Designing a minibinder for the beta strands of LptA

A binding site made of beta strands poses two chemical problems at once. Its exposed backbone groups need hydrogen-bond partners to replace water, while its mix of oily and charged side chains needs a matching surface. The target here is LptA, a bacterial periplasmic protein that helps transport lipopolysaccharide. All the structures and binding effects below are computed, not measured.

The target sequence: MNAENMKKEVHFLGNVMIKQANNWLHGDKVIVYFDENNATNKYEAIGKVTFEFKKEKSFYKGSANKVTYFPVKSQYILTGKAVIDDQVNKRHVNGDEIVFDMLTGNANVKGSRKKPVKFIFDMENAK

The 63-residue starting binder: MPLDFAAVLAPPDENRRIEIEYGNSVYRLRFPPGMSASEVVRRFLESVDDPEAFRRFLEELSQ

This is the structural model for those sequences.
């Protein structure tokens, strides 16, 4: 069985916002991908993507051409002119791609001359 | 921490669209007035395993 050919996707086009508590993300388009068991595989925001993630001890702003979120891995991938600004610690990260792991707080940057950095999230919700 | 879709639509734009890609088919629909993106996703998932329910879901979105 070639499960990779079985599409199960919902696309929202035209100025889309995803919001949860004080966290938000904007993009031109958002795609929700479901696996064969109807669980969410990933979310993808495309086009002039911007976001703010705020918790008690952390506050991040960012942008990219595309942001992909993998809920099972708790991982964000920012692709294309990727930027994350840590508003609390006054750190700036940019590159072609930033892979951000919410469970560890690590951010790996590709296509940048700057070293990888670690972001610290509030650890009360480590999903 | 799953993302919840609270589709906060920009000022009214009659050109907003939904595309449903299921199997080898693509269904291109206008965003239904008065329905949130979260509700579209919920209705899709409620219908996706029953061909008759899926057909009704698409018909409801096409109104």

The binder lays its second strand alongside target residues Glu9 to Leu13 and rests a helix on the target's Phe12 and Phe34. Each step mutates the baseline, the best design so far, and is compared with it.

What happens when binder Arg16 goes to His and Glu19 to Asp?

Prediction: The pair greatly impairs binding. In the baseline, loop residue Arg16 hydrogen-bonds to the backbone of target Gly14, while Glu19 pairs with target His11 and lies against Leu13. The variant has no reliable pose. Shorter side chains and Asp's low strand preference could both contribute.

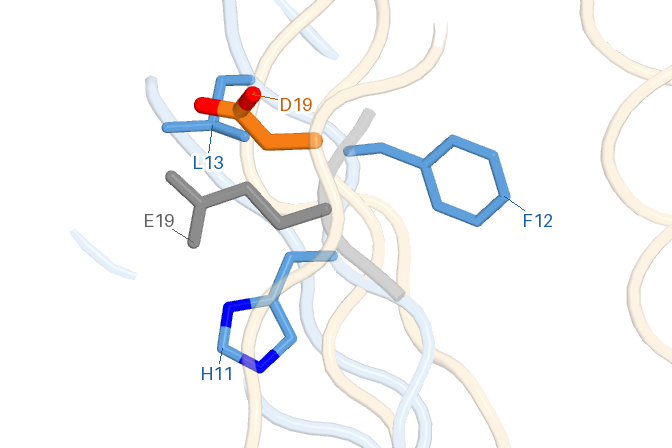
Glu19 to Asp, overlaid on the earlier pose near target His11, Phe12 and Leu13, with the old side chain gray, the new one orange and the target blue. These views use one predicted model apiece and draw its polar contacts as dashes; the discussion ignores those that don't recur across predictions.

How does the second strand take Ile20 to Phe?

Prediction: Binding is essentially unchanged, so the baseline stays. Either side chain rests on target Val10, suggesting room for a ring. Binder Ile18 gains contact with Val10, but Val40 leaves target Phe12 and Asp49 loses its hydrogen bond to target Asn38.

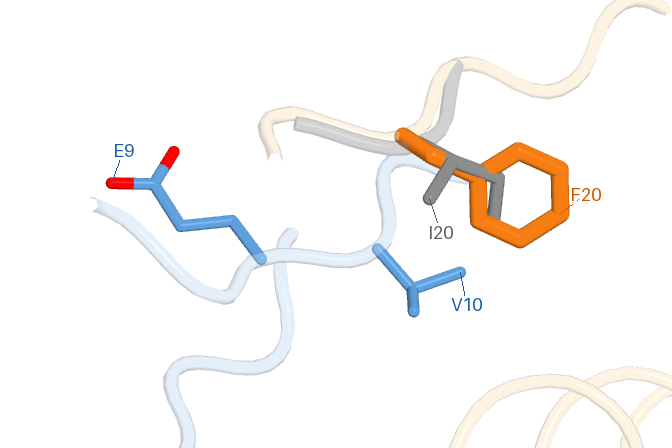
Ile20 to Phe beside target Glu9 and Val10.

What about Glu19 to Gly in that strand, with Phe44 to Tyr in the helix?

Prediction: These mutations impair binding and are dropped. No dependable pose emerges. Gly may loosen the strand opposite target His11, while Tyr adds a hydroxyl where Phe44 meets target Lys8, Val10 and Phe34. Their effects cannot be separated here.

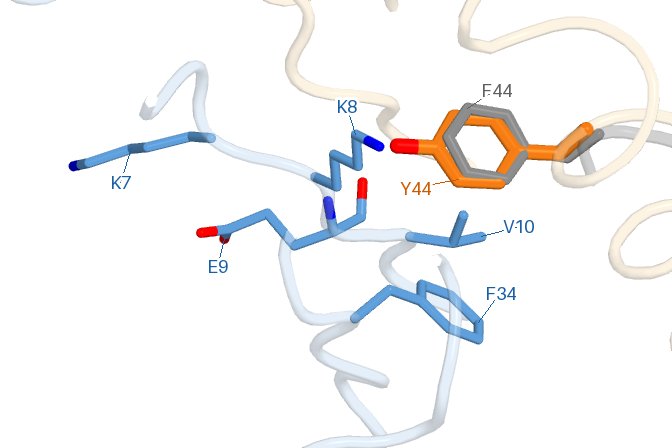
Phe44 to Tyr among target Lys7, Lys8, Glu9, Val10 and Phe34.

Can the N-terminal loop take Leu3 to Glu and Asp4 to Thr?

Prediction: The complex is destabilized, and the baseline stands. Leu3 originally sits against target Ile18 and Tyr43, and Asp4 pairs with the backbone of target Lys19. A charge may be unwelcome in that particular arrangement, but the variant's placement is too uncertain to tell.

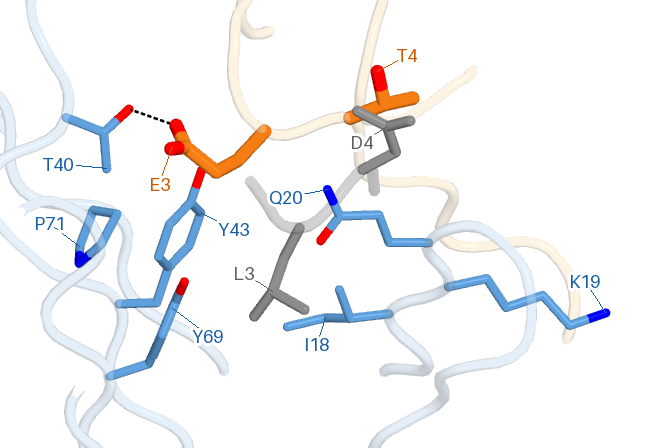
Leu3 to Glu and Asp4 to Thr near target Ile18, Lys19, Gln20 and Tyr43.

What does Leu45 to Arg do in the helix?

Prediction: It improves binding and enters the baseline. Arg keeps Leu's contacts with target Phe34 and Asn38, and adds hydrogen bonds to the Asn38 backbone and to Thr40. A long hydrocarbon stem with a polar tip seems well suited to this border between an aromatic patch and a polar loop, despite some packing lost elsewhere.

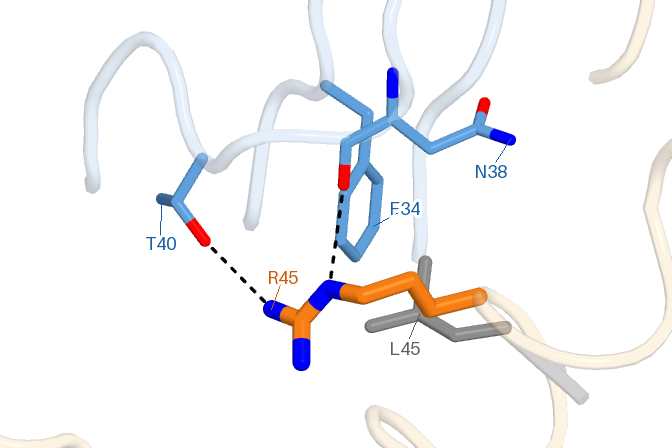
Leu45 to Arg with target Phe34, Asn38 and Thr40.

How do Leu9 to Tyr, Phe31 to Met and Ala37 to Pro fare together?

Prediction: They stabilize the complex, and all are carried forward. In the first strand, Leu9 only grazed target Val16, whereas Tyr9 pairs with the backbone of target Met17. Binder Ala7 also pairs with target Lys19. Pro37 keeps the helix against target Phe12, though loop residue Met31 largely withdraws from it. Better strand pairing may explain the gain, but no mutation can take sole credit.

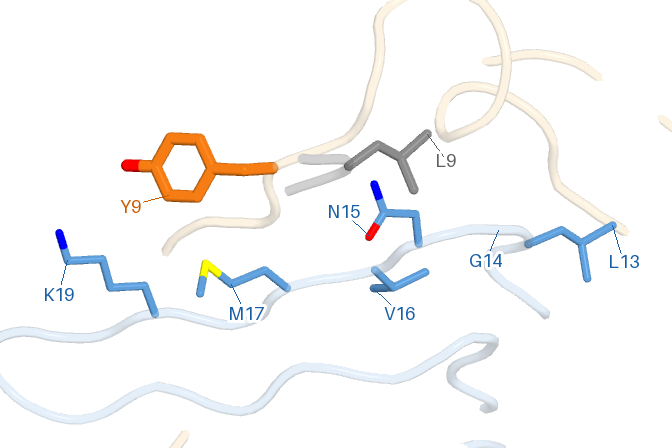
Leu9 to Tyr along target Leu13 to Met17 and Lys19.

What follows from Leu3 to Glu combined with Glu19 to Gln?

Prediction: Binding hardly moves, and neither is kept. Leu3, which now lies on target Leu25, Phe53 and Tyr76, gives way to a Glu whose backbone hydrogen-bonds to target Gln20. This loop seems able to rearrange. Gln19 loses contact with target Leu13 but still pairs with His11, so a negative charge looks dispensable there.

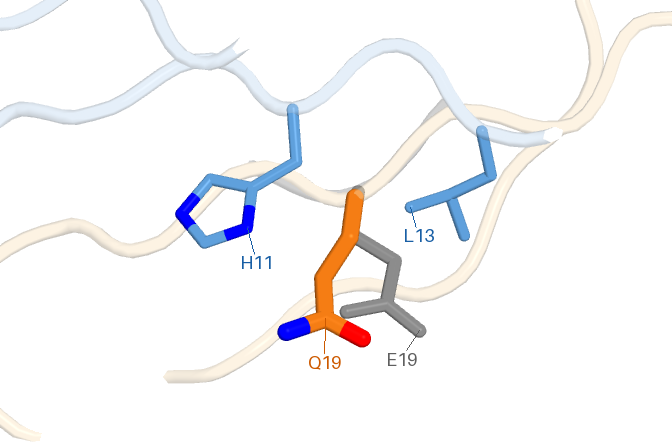
Glu19 to Gln beside target His11 and Leu13.

What does Phe44 to Tyr do on its own?

Prediction: It severely impairs binding and is discarded. Phe44 sits against target Lys8, Val10 and Phe34, and with Tyr the binder has no well-defined placement. Burying a hydroxyl is costly unless it finds a partner, which may be the difficulty on this baseline.

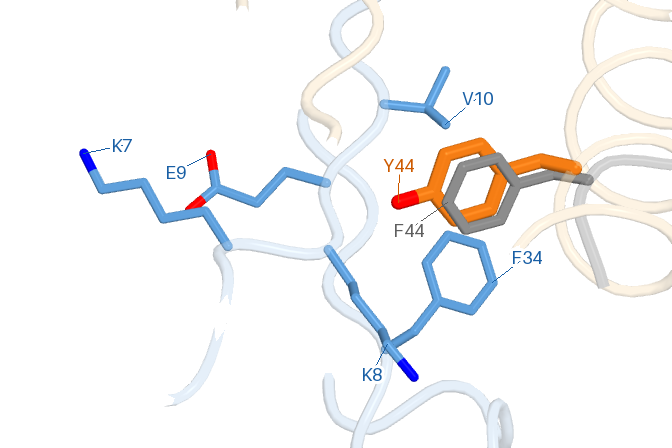
Phe44 to Tyr with target Lys7 to Val10 and Phe34.

What if the first strand takes Ala7 to Ile and Val8 to Tyr?

Prediction: Binding improves, giving a new baseline. Ile7 reaches target Phe12 and Tyr43, and Tyr8 lies across target Met17 and Lys19, where Val made only glancing contacts. The strand also shifts register: binder Ala6 takes over pairing with Lys19 from position 7, and Tyr8 takes over Met17 from Tyr9. Both new residues favor strands, and together they plausibly fill this surface better.

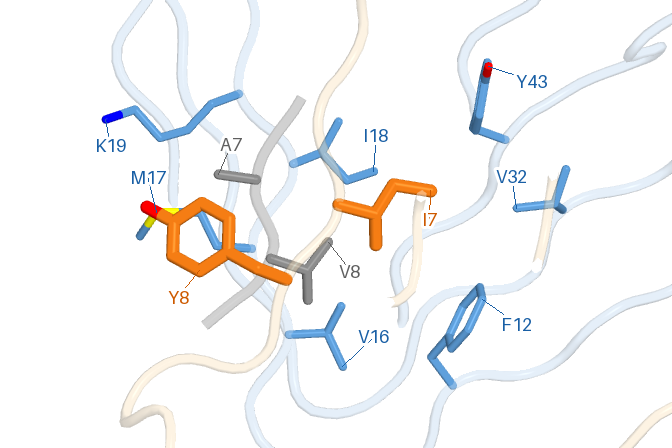
Ala7 to Ile and Val8 to Tyr, with the old binder overlaid on the new pose, near target Phe12, Met17, Lys19 and Tyr43.

What comes of Phe5 to Ala and Tyr22 to Glu?

Prediction: The pair stabilizes the complex and is retained. In the N-terminal loop, Ala5 gives up Phe's contacts with target Ile18 and Tyr69 but gains a backbone hydrogen bond to Tyr43, while binder Asp4 reaches target Thr40. In the second strand, Glu22 only brushes target Lys7, where Tyr rested on Met6 and Lys8. The smaller residue may let the loop settle closer, though neither mutation is isolated.

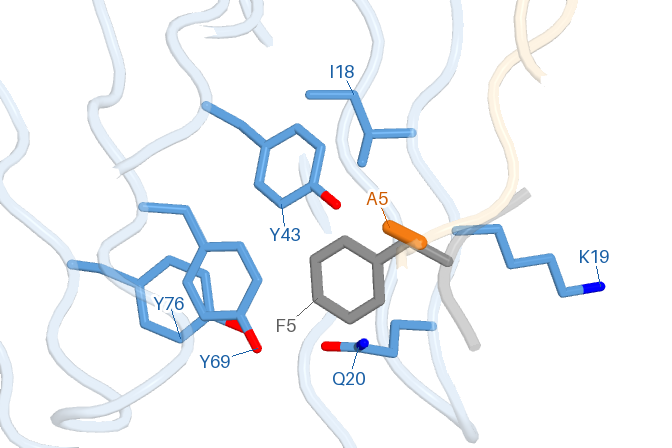
Phe5 to Ala near target Ile18, Gln20, Tyr43 and Tyr69.

Does the second strand respond to Ile18 to Leu and Glu22 to Lys?

Prediction: Stability stays about level, and so does the baseline. Leu18 covers target Phe12 as Ile did, and Lys22 finds target Met6. The charge reversal suggests that position 22 makes few electrostatic demands.

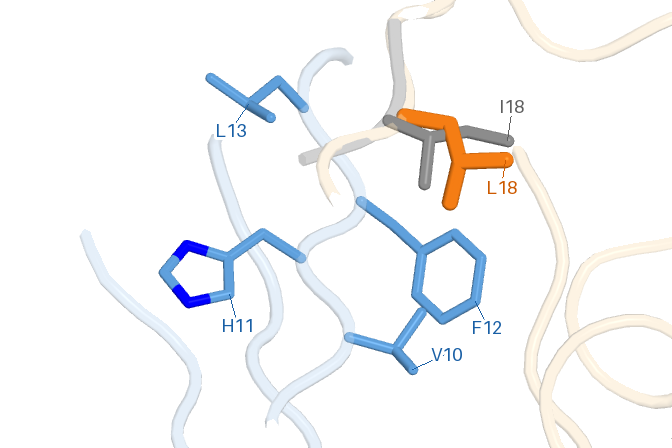
Ile18 to Leu beside target Val10 to Leu13.

What about Gly23 to Tyr in a loop and Phe44 to Met in the helix?

Prediction: The complex is strongly destabilized, and both are dropped. Tyr23 keeps its backbone pairing with target Lys7 and adds contact with Asn5, but may strain a turn that suits Gly. Met44 holds target Lys8 and Phe34 yet misses Val10, which the ring reached. The binder's N-terminal loop also loses hydrogen bonds to target Gln20, Thr40 and Tyr43.

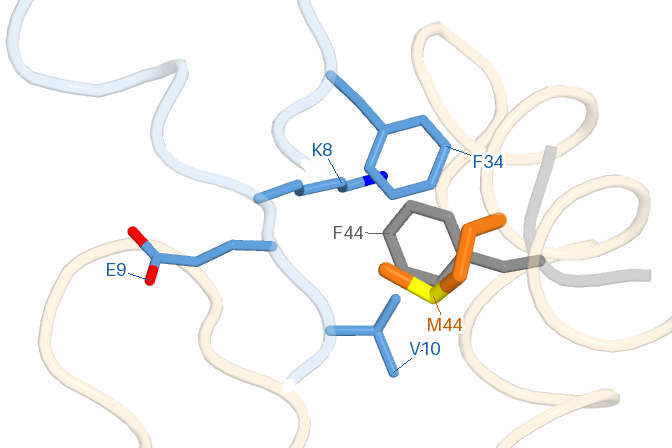
Phe44 to Met among target Lys8, Glu9, Val10 and Phe34.

How do Ala6 to Glu, Glu21 to Leu and Val48 to Leu combine?

Prediction: They leave binding much as it was and are not adopted. Glu6 preserves strand pairing with target Lys19. Leu21 lies across target Lys7, Glu9 and His11, giving up a salt bridge to Lys7 but removing a like charge beside Glu9. Loop residue 48 moves from target Lys8 to Asn38, and binder Asp49 loses its salt bridge to Lys8. Gains and losses may cancel.

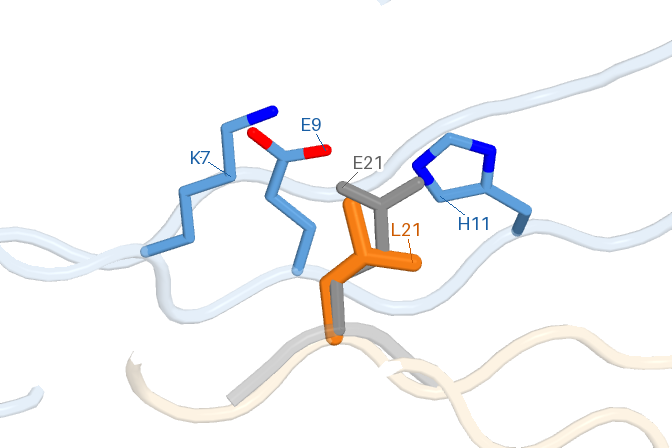
Glu21 to Leu with target Lys7, Glu9 and His11.

And Met1 to Gly together with Glu21 to Val?

Prediction: Binding improves, and both join the baseline. Position 1 has no lasting target contact either way, which points tentatively to Val21. It touches target Lys7, Glu9 and His11 and keeps the backbone pairing with Glu9. Like Leu, it removes the charge repulsion, and its branching near the backbone may suit a strand better.

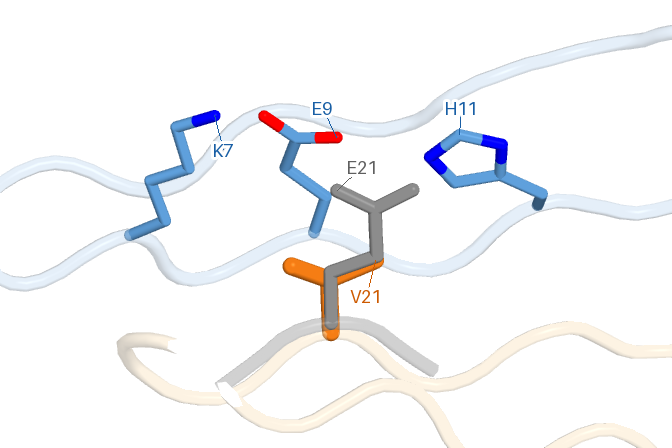
Glu21 to Val with target Lys7, Glu9 and His11.

What happens with Ile7 to Ala, Val21 to Glu and Arg45 to Leu?

Prediction: These reversions sharply impair binding, leaving the baseline in place. Ala7 no longer reaches target Phe12 and Tyr43. Glu21 regains the salt bridge to target Lys7 but again crowds Glu9 with a like charge. Leu45 cannot make Arg's hydrogen bonds to target Asn38 and Thr40, and the N-terminal loop loses hydrogen bonds too. Each loss could contribute.

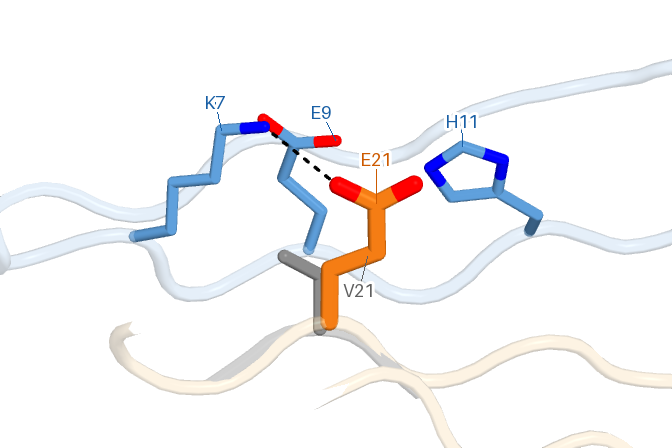
Val21 to Glu with target Lys7, Glu9 and His11.

What is the effect of Ala6 to Asp, Glu14 to Val and Phe44 to Tyr?

Prediction: Binding shows no clear change, so none is kept. Asp6 still pairs with target Lys19, and loop position 14 stays off the interface. Tyr44 retains Phe's packing and now hydrogen-bonds to the backbone of target Glu9. That partner may explain why the hydroxyl is tolerated here, although both the baseline and the accompanying mutations differ from before.

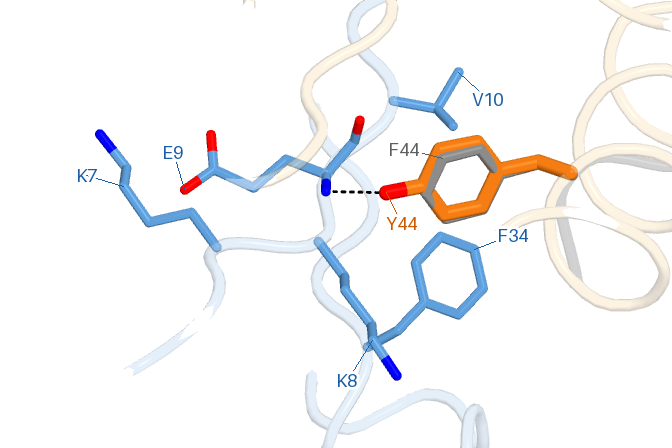
Phe44 to Tyr with target Lys7, Lys8, Glu9, Val10 and Phe34.

The best design is the baseline that gained Gly1 and Val21. It is predicted to bind far better than the starting binder, with a confidently modelled interface.

Its sequence: GPLDAAIYYAPPDENRRIEIVEGNSVYRLRMPPGMSPSEVVRRFRESVDDPEAFRRFLEELSQ

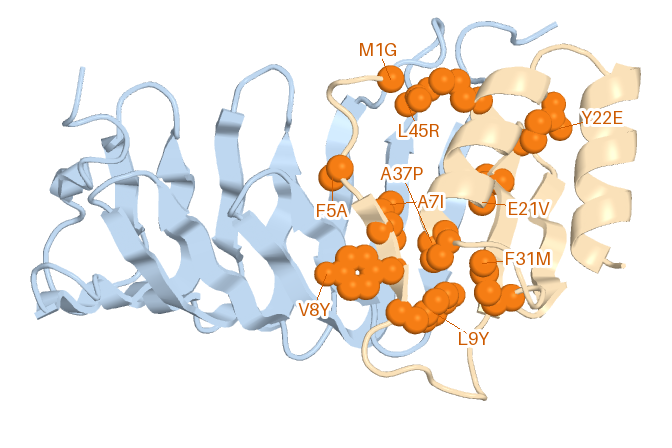
The final complex, with the target pale blue, the binder pale orange and side chains that differ from the start shown as orange spheres.

The predictions favor a binder that pairs backbones along two stretches of LptA: binder positions 6 to 10 with target Asn15 to Lys19, and binder positions 17 to 23 with target Lys7 to Leu13. Strand-forming side chains suit both, notably Ile7, Tyr8, Tyr9 and an uncharged Val21 opposite target Glu9. Binder position 19 accepts Glu or Gln, whereas Asp and Gly appear only in poorer combinations.

Around target Val10, Phe12 and Phe34, the models favor hydrophobic cover from binder positions 7, 18, 20, 37, 40, 41 and 44. Phe is the safest choice at 44, since Tyr depends on context and Met loses reach. At the polar rim, they favor Arg45 reaching target Asn38 and Thr40, with Asp49 beside target Lys8. A small residue fits binder position 5, and positions 6 and 22 look permissive. The predictions caution against burying an unpartnered polar group, placing an acid beside target Glu9, and possibly adding bulk at binder Gly23.